# Antibody swaps against a DUF2017 protein

The target is a DUF2017 domain-containing protein from Actinomycetota.

Target sequence: MARSKIFIQRKDGRIEVKIAPDAREFLKSVVDQLIAAESDGEHPWHGALHSPITPSADSDDPLRSFERQKMTATSAELMRLTLDESFLSQDEAFAWLASMQLGLRARTSEASIFTDEDLAQADEASLQTIRSLQFFLFELATTLS

Starting antibody Fv, numbered sequentially along each chain: VH: QVQLQESGPGLVKPSGTLSLTCAVSGGSISNIHNQTWVRQPPGRGLEWIGEIFLIRLRLYNPSLKSRVTISVDQSKSQFSLKLTSVTAADTAVYYCLRFGSSLAAWGQGTLVTVSS VL: DIQLTQSPSSLSASVGDRVTITCRASQSVGIFFNWYQQKPGKAPKFLIFSADSLYSGVPSRFSGGGSGTDFTLTISSLQPEDFATYYCQQSRGTLQTFGQGTKVEIK

Computed backbone of the complex, before any changes:
Amino acid sequence: MARSKIFIQRKDGRIEVKIAPDAREFLKSVVDQLIAAESDGEHPWHGALHSPITPSADSDDPLRSFERQKMTATSAELMRLTLDESFLSQDEAFAWLASMQLGLRARTSEASIFTDEDLAQADEASLQTIRSLQFFLFELATTLS
Amino acid sequence: QVQLQESGPGLVKPSGTLSLTCAVSGGSISNIHNQTWVRQPPGRGLEWIGEIFLIRLRLYNPSLKSRVTISVDQSKSQFSLKLTSVTAADTAVYYCLRFGSSLAAWGQGTLVTVSS
Amino acid sequence: DIQLTQSPSSLSASVGDRVTITCRASQSVGIFFNWYQQKPGKAPKFLIFSADSLYSGVPSRFSGGGSGTDFTLTISSLQPEDFATYYCQQSRGTLQTFGQGTKVEIK
């Protein structure tokens, strides 16, 4: 039987969110960790959120780092504020996408999962989080494309 | 070096629409910068109106949200502000600015007066 | 909504003086805190980002401090070109707000 869609783009451009309460609590835990990691240098996710994305632009430019941190914090806060909404604007949906992408990057970096072999050997808690984020990311990205 | 320049009518009638354009030169509008509007009533402090983040994400001051629209035209390297249903309280110097990277810049500012 | 309160609203100082301006946020803004300088009739200039980091071209006599809710801007030895109005600003999350400004005048 075909699985029901969890994100649906409506004719007015809004994105309907049809995810269960426990999925909303999972996403809440992810976004709360993104928010906490922004100001806490001891948080396990801090390094991944503040690292350069492109290897050739491996600048430690404090201003670029600050702007990346601001982008992360802005997207995460918007997701947190809309986490219980049944409908998202396009802008809100892109904030969810950006936040989940960063959460996945942070979680895989924390678990030292960079290859398919690493993923195959990861513990169950890491796998559950990573697979769930990958699923939500794929579903939302597909709906927004 | 990036330069920003505001343009638009300096006088708007009450209940009308304030429309401003910010032209960006010496750089492009890209997804790593916040295209931002700020205003300053004469003799008063700065007030954030809103911004476009990542070209798509529009964030507005809640006190203005029902009346404000910010948009981007990447092909013209411009972003714009529309504020509807204006009153005398909307008289201010309007600044465009852009955050992000070492190319952060303020526009020169343009006075918009709301008067009959 | 995050309110910023600057103290003092104005001050008079002489060239060479050490000047300290404070800004208090109604809730924590982390490091998403900035300072601007504005001279009469001119657009503001970027001064400090991330609470304590200077923008390129800003003289080293300027320094920022604090985190969370309590922030300071210090000018270690005031120069003639530093007489201006200074604004704090927070940019945490989806809303940005400015303080009401602190005018630094010549004594």

All structures and outcomes here are computed rather than measured, so read every effect on binding as a prediction.

## Candidate 1

Problem: Weaker or stronger: the binder with heavy Arg56Gly/light Ser91Val?

Solution: Stronger, by prediction. Heavy Arg56 in CDR-H2 hydrogen-bonds to target Gln90 and rests against Phe94, whereas glycine only grazes target Asp91. In CDR-L3, valine keeps serine's contact with target Lys70 and adds Phe66. A nonpolar side chain plausibly suits that aromatic neighbour, though neither swap is tested alone. Both enter the baseline, the best design so far.

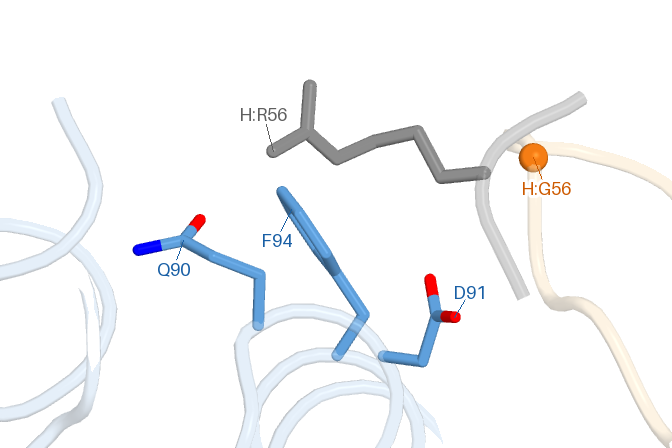
Heavy Arg56Gly near target Gln90, Asp91 and Phe94, with the old side chain gray, the new residue orange and target residues blue. Dashes in these pictures mark polar contacts in a single prediction; the text counts only contacts that most of the models share.

## Candidate 2

Problem: After heavy Phe53Ile/Leu59Arg, does the binder bind more or less avidly?

Solution: Far less avidly, the prediction suggests, so the baseline stands. In CDR-H2, heavy Phe53 lies against target Lys70, Met71 and Thr74, and heavy Leu59 also meets that threonine. The variant cannot be placed reliably, but arginine may bring an unwelcome positive charge near target Lys70.

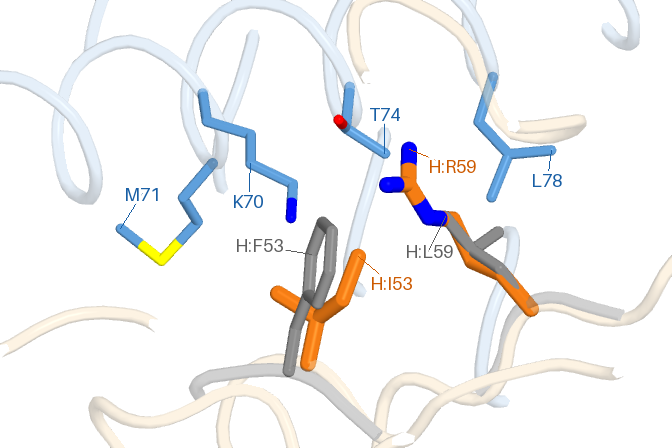
Heavy Phe53Ile/Leu59Arg overlaid on the baseline pose, with target Lys70, Met71 and Thr74.

## Candidate 3

Problem: Were the binder to carry heavy Leu57Arg/light Tyr55Ile, how would it fare?

Solution: Likely far worse than the baseline, which stays. Heavy Leu57 contacts target Asp91, and light Tyr55 in CDR-L2 covers target Leu63. Arginine could in principle pair with the aspartate, but no dependable pose supports this. Losing the aromatic cover may contribute.

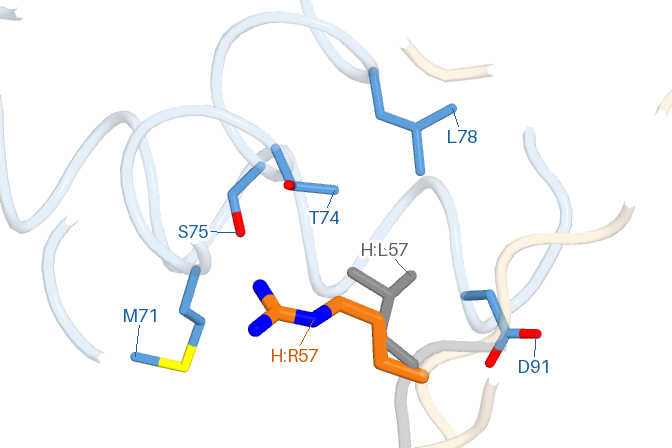
Heavy Leu57Arg overlaid on the baseline pose, near target Leu78 and Asp91.

## Candidate 4

Problem: Is binding weaker or stronger with heavy Asn34Tyr/Phe99Thr?

Solution: Much weaker, as modelled, and neither swap is kept. Both original residues meet target Glu67, heavy Asn34 through a hydrogen bond from CDR-H1 and heavy Phe99 through packing from CDR-H3. The new contacts are uncertain, but tyrosine may crowd the site while threonine leaves a gap.

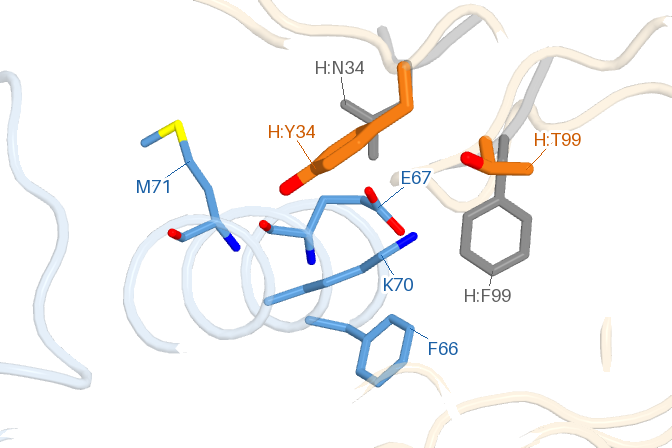
Heavy Asn34Tyr/Phe99Thr overlaid on the baseline pose, around target Phe66, Glu67 and Lys70.

## Candidate 5

Problem: Does heavy Leu57Val/Arg58Leu make binding more or less avid?

Solution: Far less avid, by prediction, so both are dropped. In the baseline, heavy Leu57 sits against target Asp91, which heavy Arg58 only brushes. The variant finds no convincing placement. Shorter reach and the loss of a positive charge near the aspartate are possible causes.

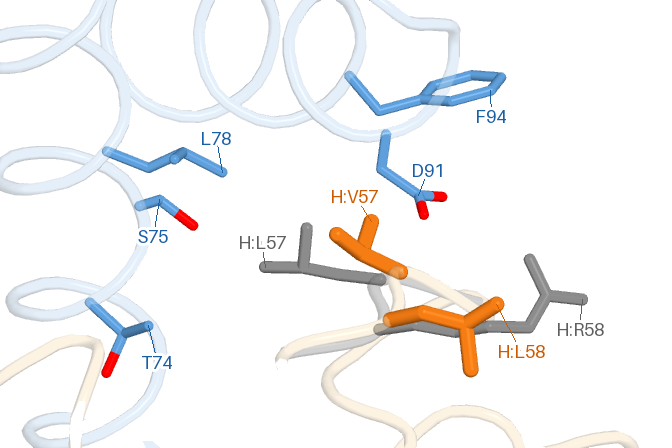
Heavy Leu57Val/Arg58Leu overlaid on the baseline pose, beside target Leu78, Asp91 and Phe94.

## Candidate 6

Problem: How would a binder carrying heavy Ser101Ala/light Gly30Asp compare with the baseline?

Solution: It is expected to fare far worse, and is set aside. Heavy Ser101 in CDR-H3 skims target Leu63, and light Gly30 in CDR-L1 skims target Ser39. With no trustworthy pose afterward, these faint contacts do not explain so large a loss.

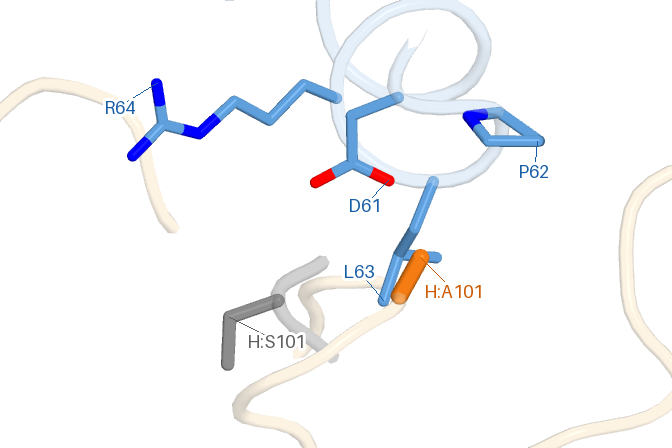
Heavy Ser101Ala overlaid on the baseline pose, by target Asp61, Leu63 and Arg64.

## Candidate 7

Problem: Weaker or stronger: the binder with heavy Glu51Ala/Phe99Asp?

Solution: Predicted to be much weaker, leaving the baseline intact. Alanine cannot form the salt bridge that heavy Glu51 makes with target Lys70, and aspartate puts an acid where heavy Phe99 meets target Glu67. The new arrangement is unresolved, but lost attraction and added repulsion could each hurt.

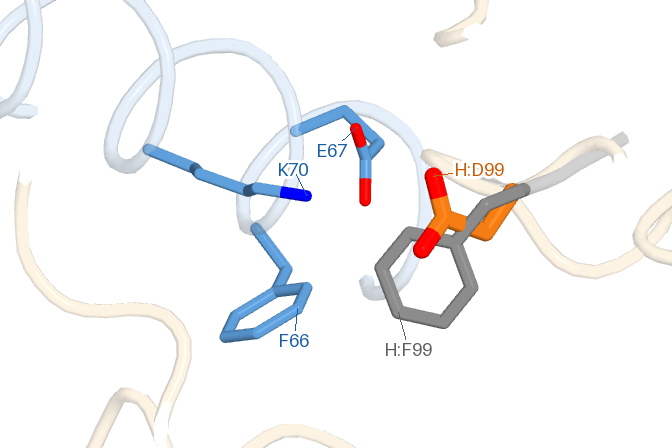
Heavy Phe99Asp overlaid on the baseline pose, with target Phe66, Glu67 and Lys70.

## Candidate 8

Problem: After heavy Leu54Phe/light Ser50Asp, is the target bound more or less avidly?

Solution: Far less avidly, as computed, and neither swap stays. Heavy Leu54 touches target Met71, while light Ser50 in CDR-L2 lies against target Phe66. No reliable complex emerges. Burying a charge against that ring may be costly, and the new phenylalanine may be too bulky.

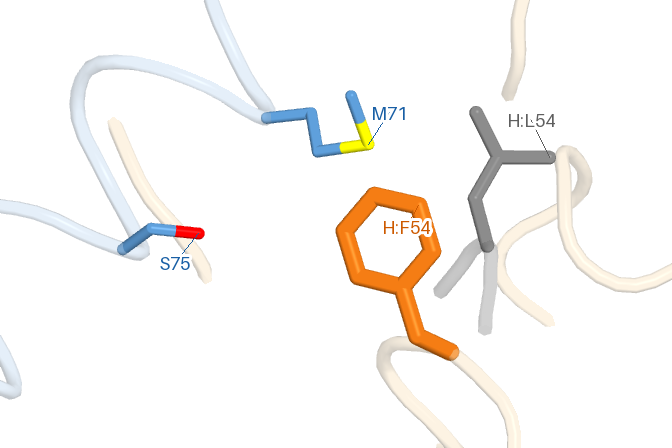
Heavy Leu54Phe overlaid on the baseline pose, near target Met71 and Ser75.

## Candidate 9

Problem: Were the binder to carry heavy Phe99Asn/light Thr94Ile, how would it do?

Solution: Likely far worse than the baseline, which holds. Heavy Phe99 contacts target Glu67, and light Thr94 in CDR-L3 contacts target Leu78; where their replacements sit is uncertain. Every candidate replacing heavy Phe99 falls sharply, suggesting that its ring matters, although each carries a second swap.

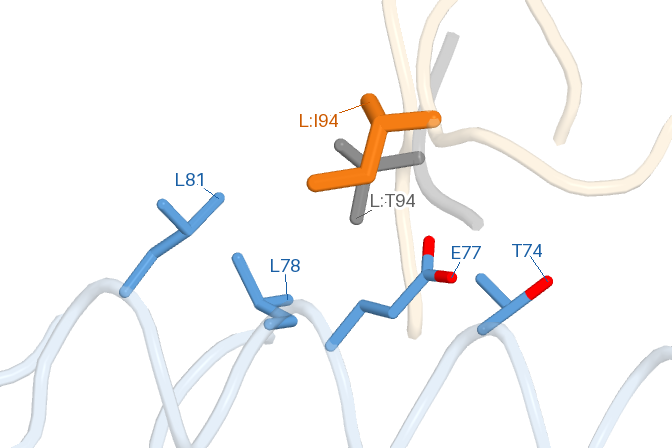
Light Thr94Ile with target Thr74, Glu77, Leu78 and Leu81.

## Candidate 10

Problem: Does heavy Ile55Gly/light Val91Ala give a weaker or stronger binder?

Solution: Weaker, by prediction, so the pair is not adopted. Heavy Ile55 in CDR-H2 hardly reaches target Phe94, whereas light Val91 nestles against target Phe66 and Lys70. The variant's pose is doubtful, but alanine may be too small to fill valine's space.

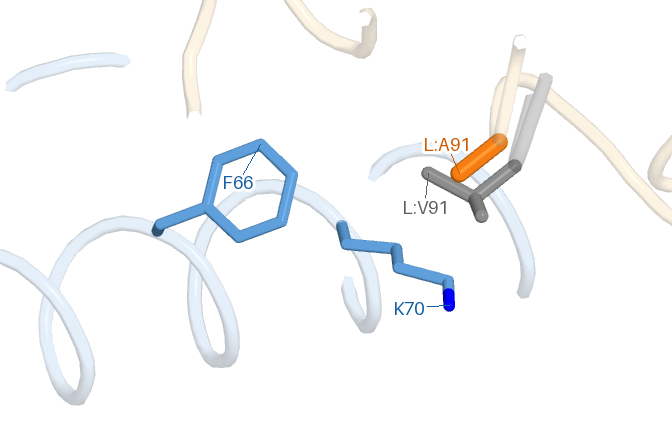
Light Val91Ala beside target Phe66 and Lys70.

## Candidate 11

Problem: After heavy Ile55Gly/Ser101Asp, does the binder bind more or less avidly?

Solution: More avidly, the modelling suggests, and both swaps join the baseline. Heavy Gly55 still grazes target Phe94. Heavy Asp101 lightly touches target Asp61 and Arg64 as well as Leu63, which serine already brushes. Elsewhere, heavy Ile32 settles against target Arg64, while heavy Phe53 loses its packing with target Lys70 and Thr74.

Aspartate may complement the arginine's charge, though no salt bridge appears. Since heavy Ile55Gly is tolerated here, light Val91Ala is the likelier cause of the previous loss.

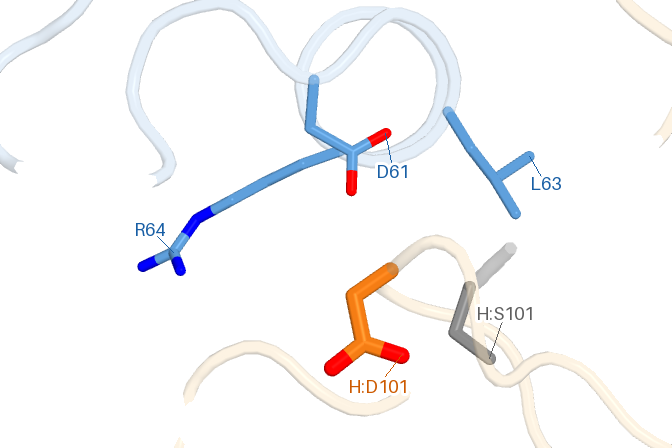
Heavy Ser101Asp with target Asp61, Leu63 and Arg64.

## Candidate 12

Problem: How would the binder fare with heavy Ser102Met/light Val91Tyr?

Solution: Likely far worse than the baseline, so neither is retained. Heavy Ser102 in CDR-H3 has a backbone hydrogen bond with target Asp61, and light Val91 fits against target Phe66 and Lys70. Both replacements are larger and may crowd these sites, though there is no credible pose to check.

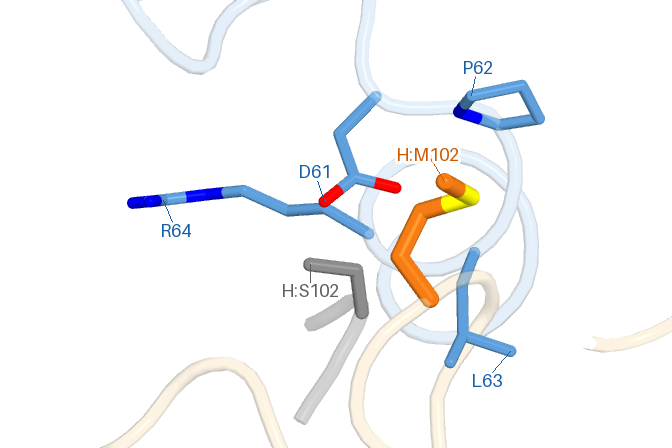
Heavy Ser102Met overlaid on the baseline pose, near target Asp61, Pro62 and Leu63.

## Candidate 13

Problem: Weaker or stronger: the binder with heavy Phe53Gly/light Thr94Leu?

Solution: Stronger, as modelled, and it becomes the baseline. Light Leu94 keeps threonine's contacts with target Glu77 and Leu78 and extends to Thr74 and Leu81, plausibly covering more nonpolar helix surface. Heavy Gly53 makes no lasting contact, giving up target Met71, but heavy Leu54 now meets target Arg68 and Met71. Backbone hydrogen bonds from heavy Ser102 to target Asp61 and from light Gly93 to target Thr74 disappear.

The credit cannot be divided between the swaps, but the ring at heavy position 53 is dispensable here.

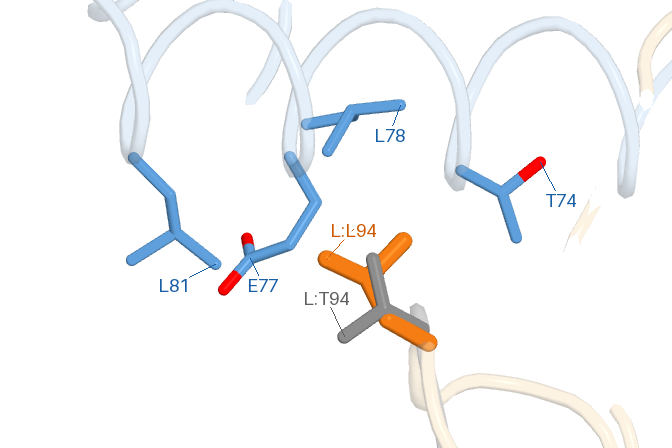
Light Thr94Leu with target Thr74, Glu77, Leu78 and Leu81.

## Candidate 14

Problem: After heavy Leu54Pro/light Arg92Lys, is binding more or less avid?

Solution: Apparently neither; predicted binding is about the same, and the baseline stays. Light Arg92 in CDR-L3 forms salt bridges with target Glu38 and Glu77 and touches Ala73, while lysine holds no steady contact. Heavy position 54 trades target Arg68 and Met71 for Glu67.

Gains elsewhere may compensate: heavy Leu57 meets target Thr74, and backbone hydrogen bonds link heavy Gly100 to target Arg64 and heavy Ser102 to target Asp61.

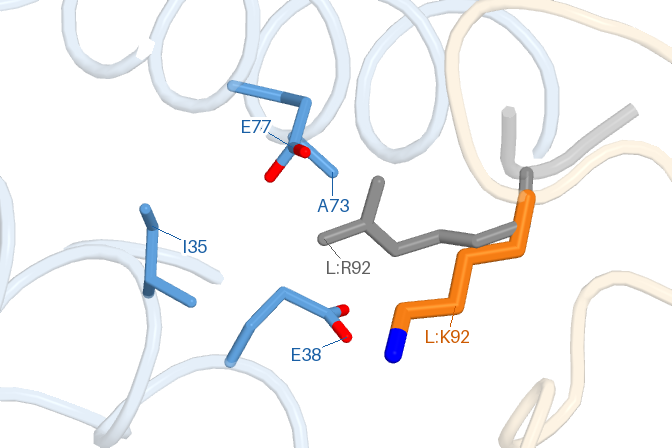
Light Arg92Lys with target Glu38, Ala73 and Glu77.

## Candidate 15

Problem: Were the binder to carry light Phe49Ser/Val91Tyr, how would it compare?

Solution: Likely far worse than the baseline, and both are discarded. Light Phe49, a framework residue, covers target Pro62, Leu63 and Phe66, and light Val91 meets target Phe66 and Lys70. The binding geometry becomes unclear. Serine probably uncovers the hydrophobic patch, while tyrosine may again be oversized.

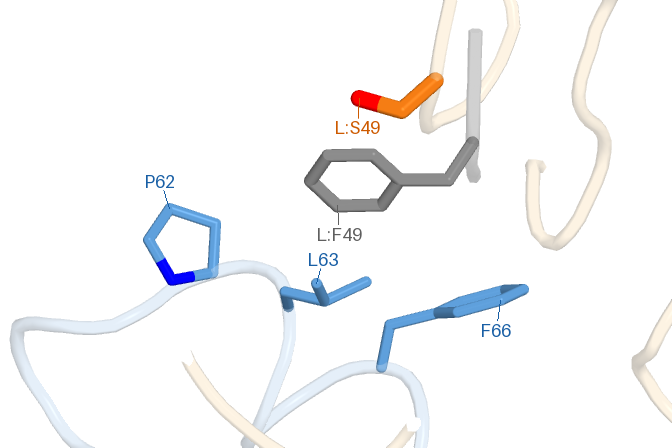
Light Phe49Ser overlaid on the baseline pose, by target Pro62, Leu63 and Phe66.

## Candidate 16

Problem: Is the binder weaker or stronger with heavy Gly100Tyr/light Ser50Trp?

Solution: Much weaker, by prediction, so the baseline is unchanged. Heavy Gly100 in CDR-H3 skirts target Leu63, Arg64 and Glu67, and light Ser50 abuts target Phe66. The variant has no well-defined pose; these sites may simply lack room for large rings.

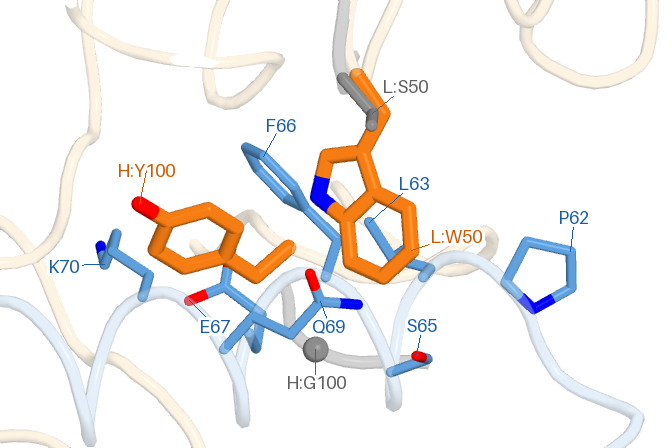
Heavy Gly100Tyr/light Ser50Trp overlaid on the baseline pose, around target Leu63, Phe66 and Glu67.

## What the target wants

The best design is candidate 13, carrying heavy Phe53Gly/Ile55Gly/Arg56Gly/Ser101Asp and light Ser91Val/Thr94Leu. It is predicted to be far better than the start, with moderate confidence in its modelled interface.

Final sequence: VH: QVQLQESGPGLVKPSGTLSLTCAVSGGSISNIHNQTWVRQPPGRGLEWIGEIGLGGLRLYNPSLKSRVTISVDQSKSQFSLKLTSVTAADTAVYYCLRFGDSLAAWGQGTLVTVSS VL: DIQLTQSPSSLSASVGDRVTITCRASQSVGIFFNWYQQKPGKAPKFLIFSADSLYSGVPSRFSGGGSGTDFTLTISSLQPEDFATYYCQQVRGLLQTFGQGTKVEIK

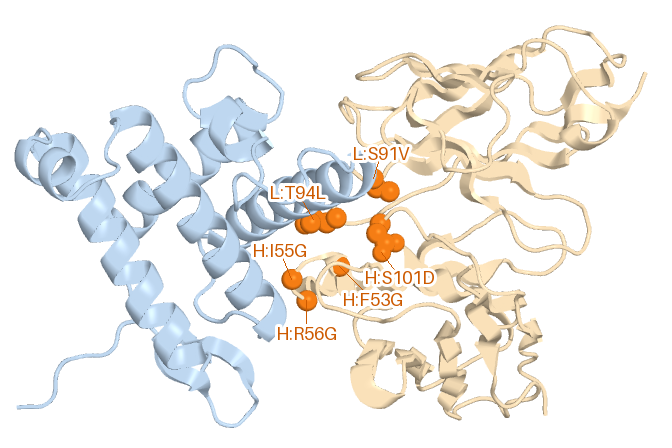
The whole final complex, with the target pale blue, the binder pale orange and side chains that differ from the start as orange spheres.

The predictions favor nonpolar cover over the target's helices. Light Ile31, Phe32, Phe49 and Tyr55 surround the region of target Leu63 and Phe66. Light position 91 appears to suit valine over smaller or much larger residues, and leucine at light 94 spans target Thr74 to Leu81. Heavy Ile32, Leu54, Arg58, Leu59 and Phe99 add packing, with the ring at 99 seemingly worth preserving.

The favored design also matches charges, pairing heavy Glu51 with target Lys70 and light Arg92 with target Glu38 and Glu77, although the arginine's bridges appear replaceable by other contacts.

Because all swaps come in pairs, single-position lessons remain inferences. With that caution, the predictions favor keeping light 50 and heavy 100 small, avoiding acids against target Phe66 or Glu67, and leaving the aromatic cover on target Leu63 and Phe66 in place.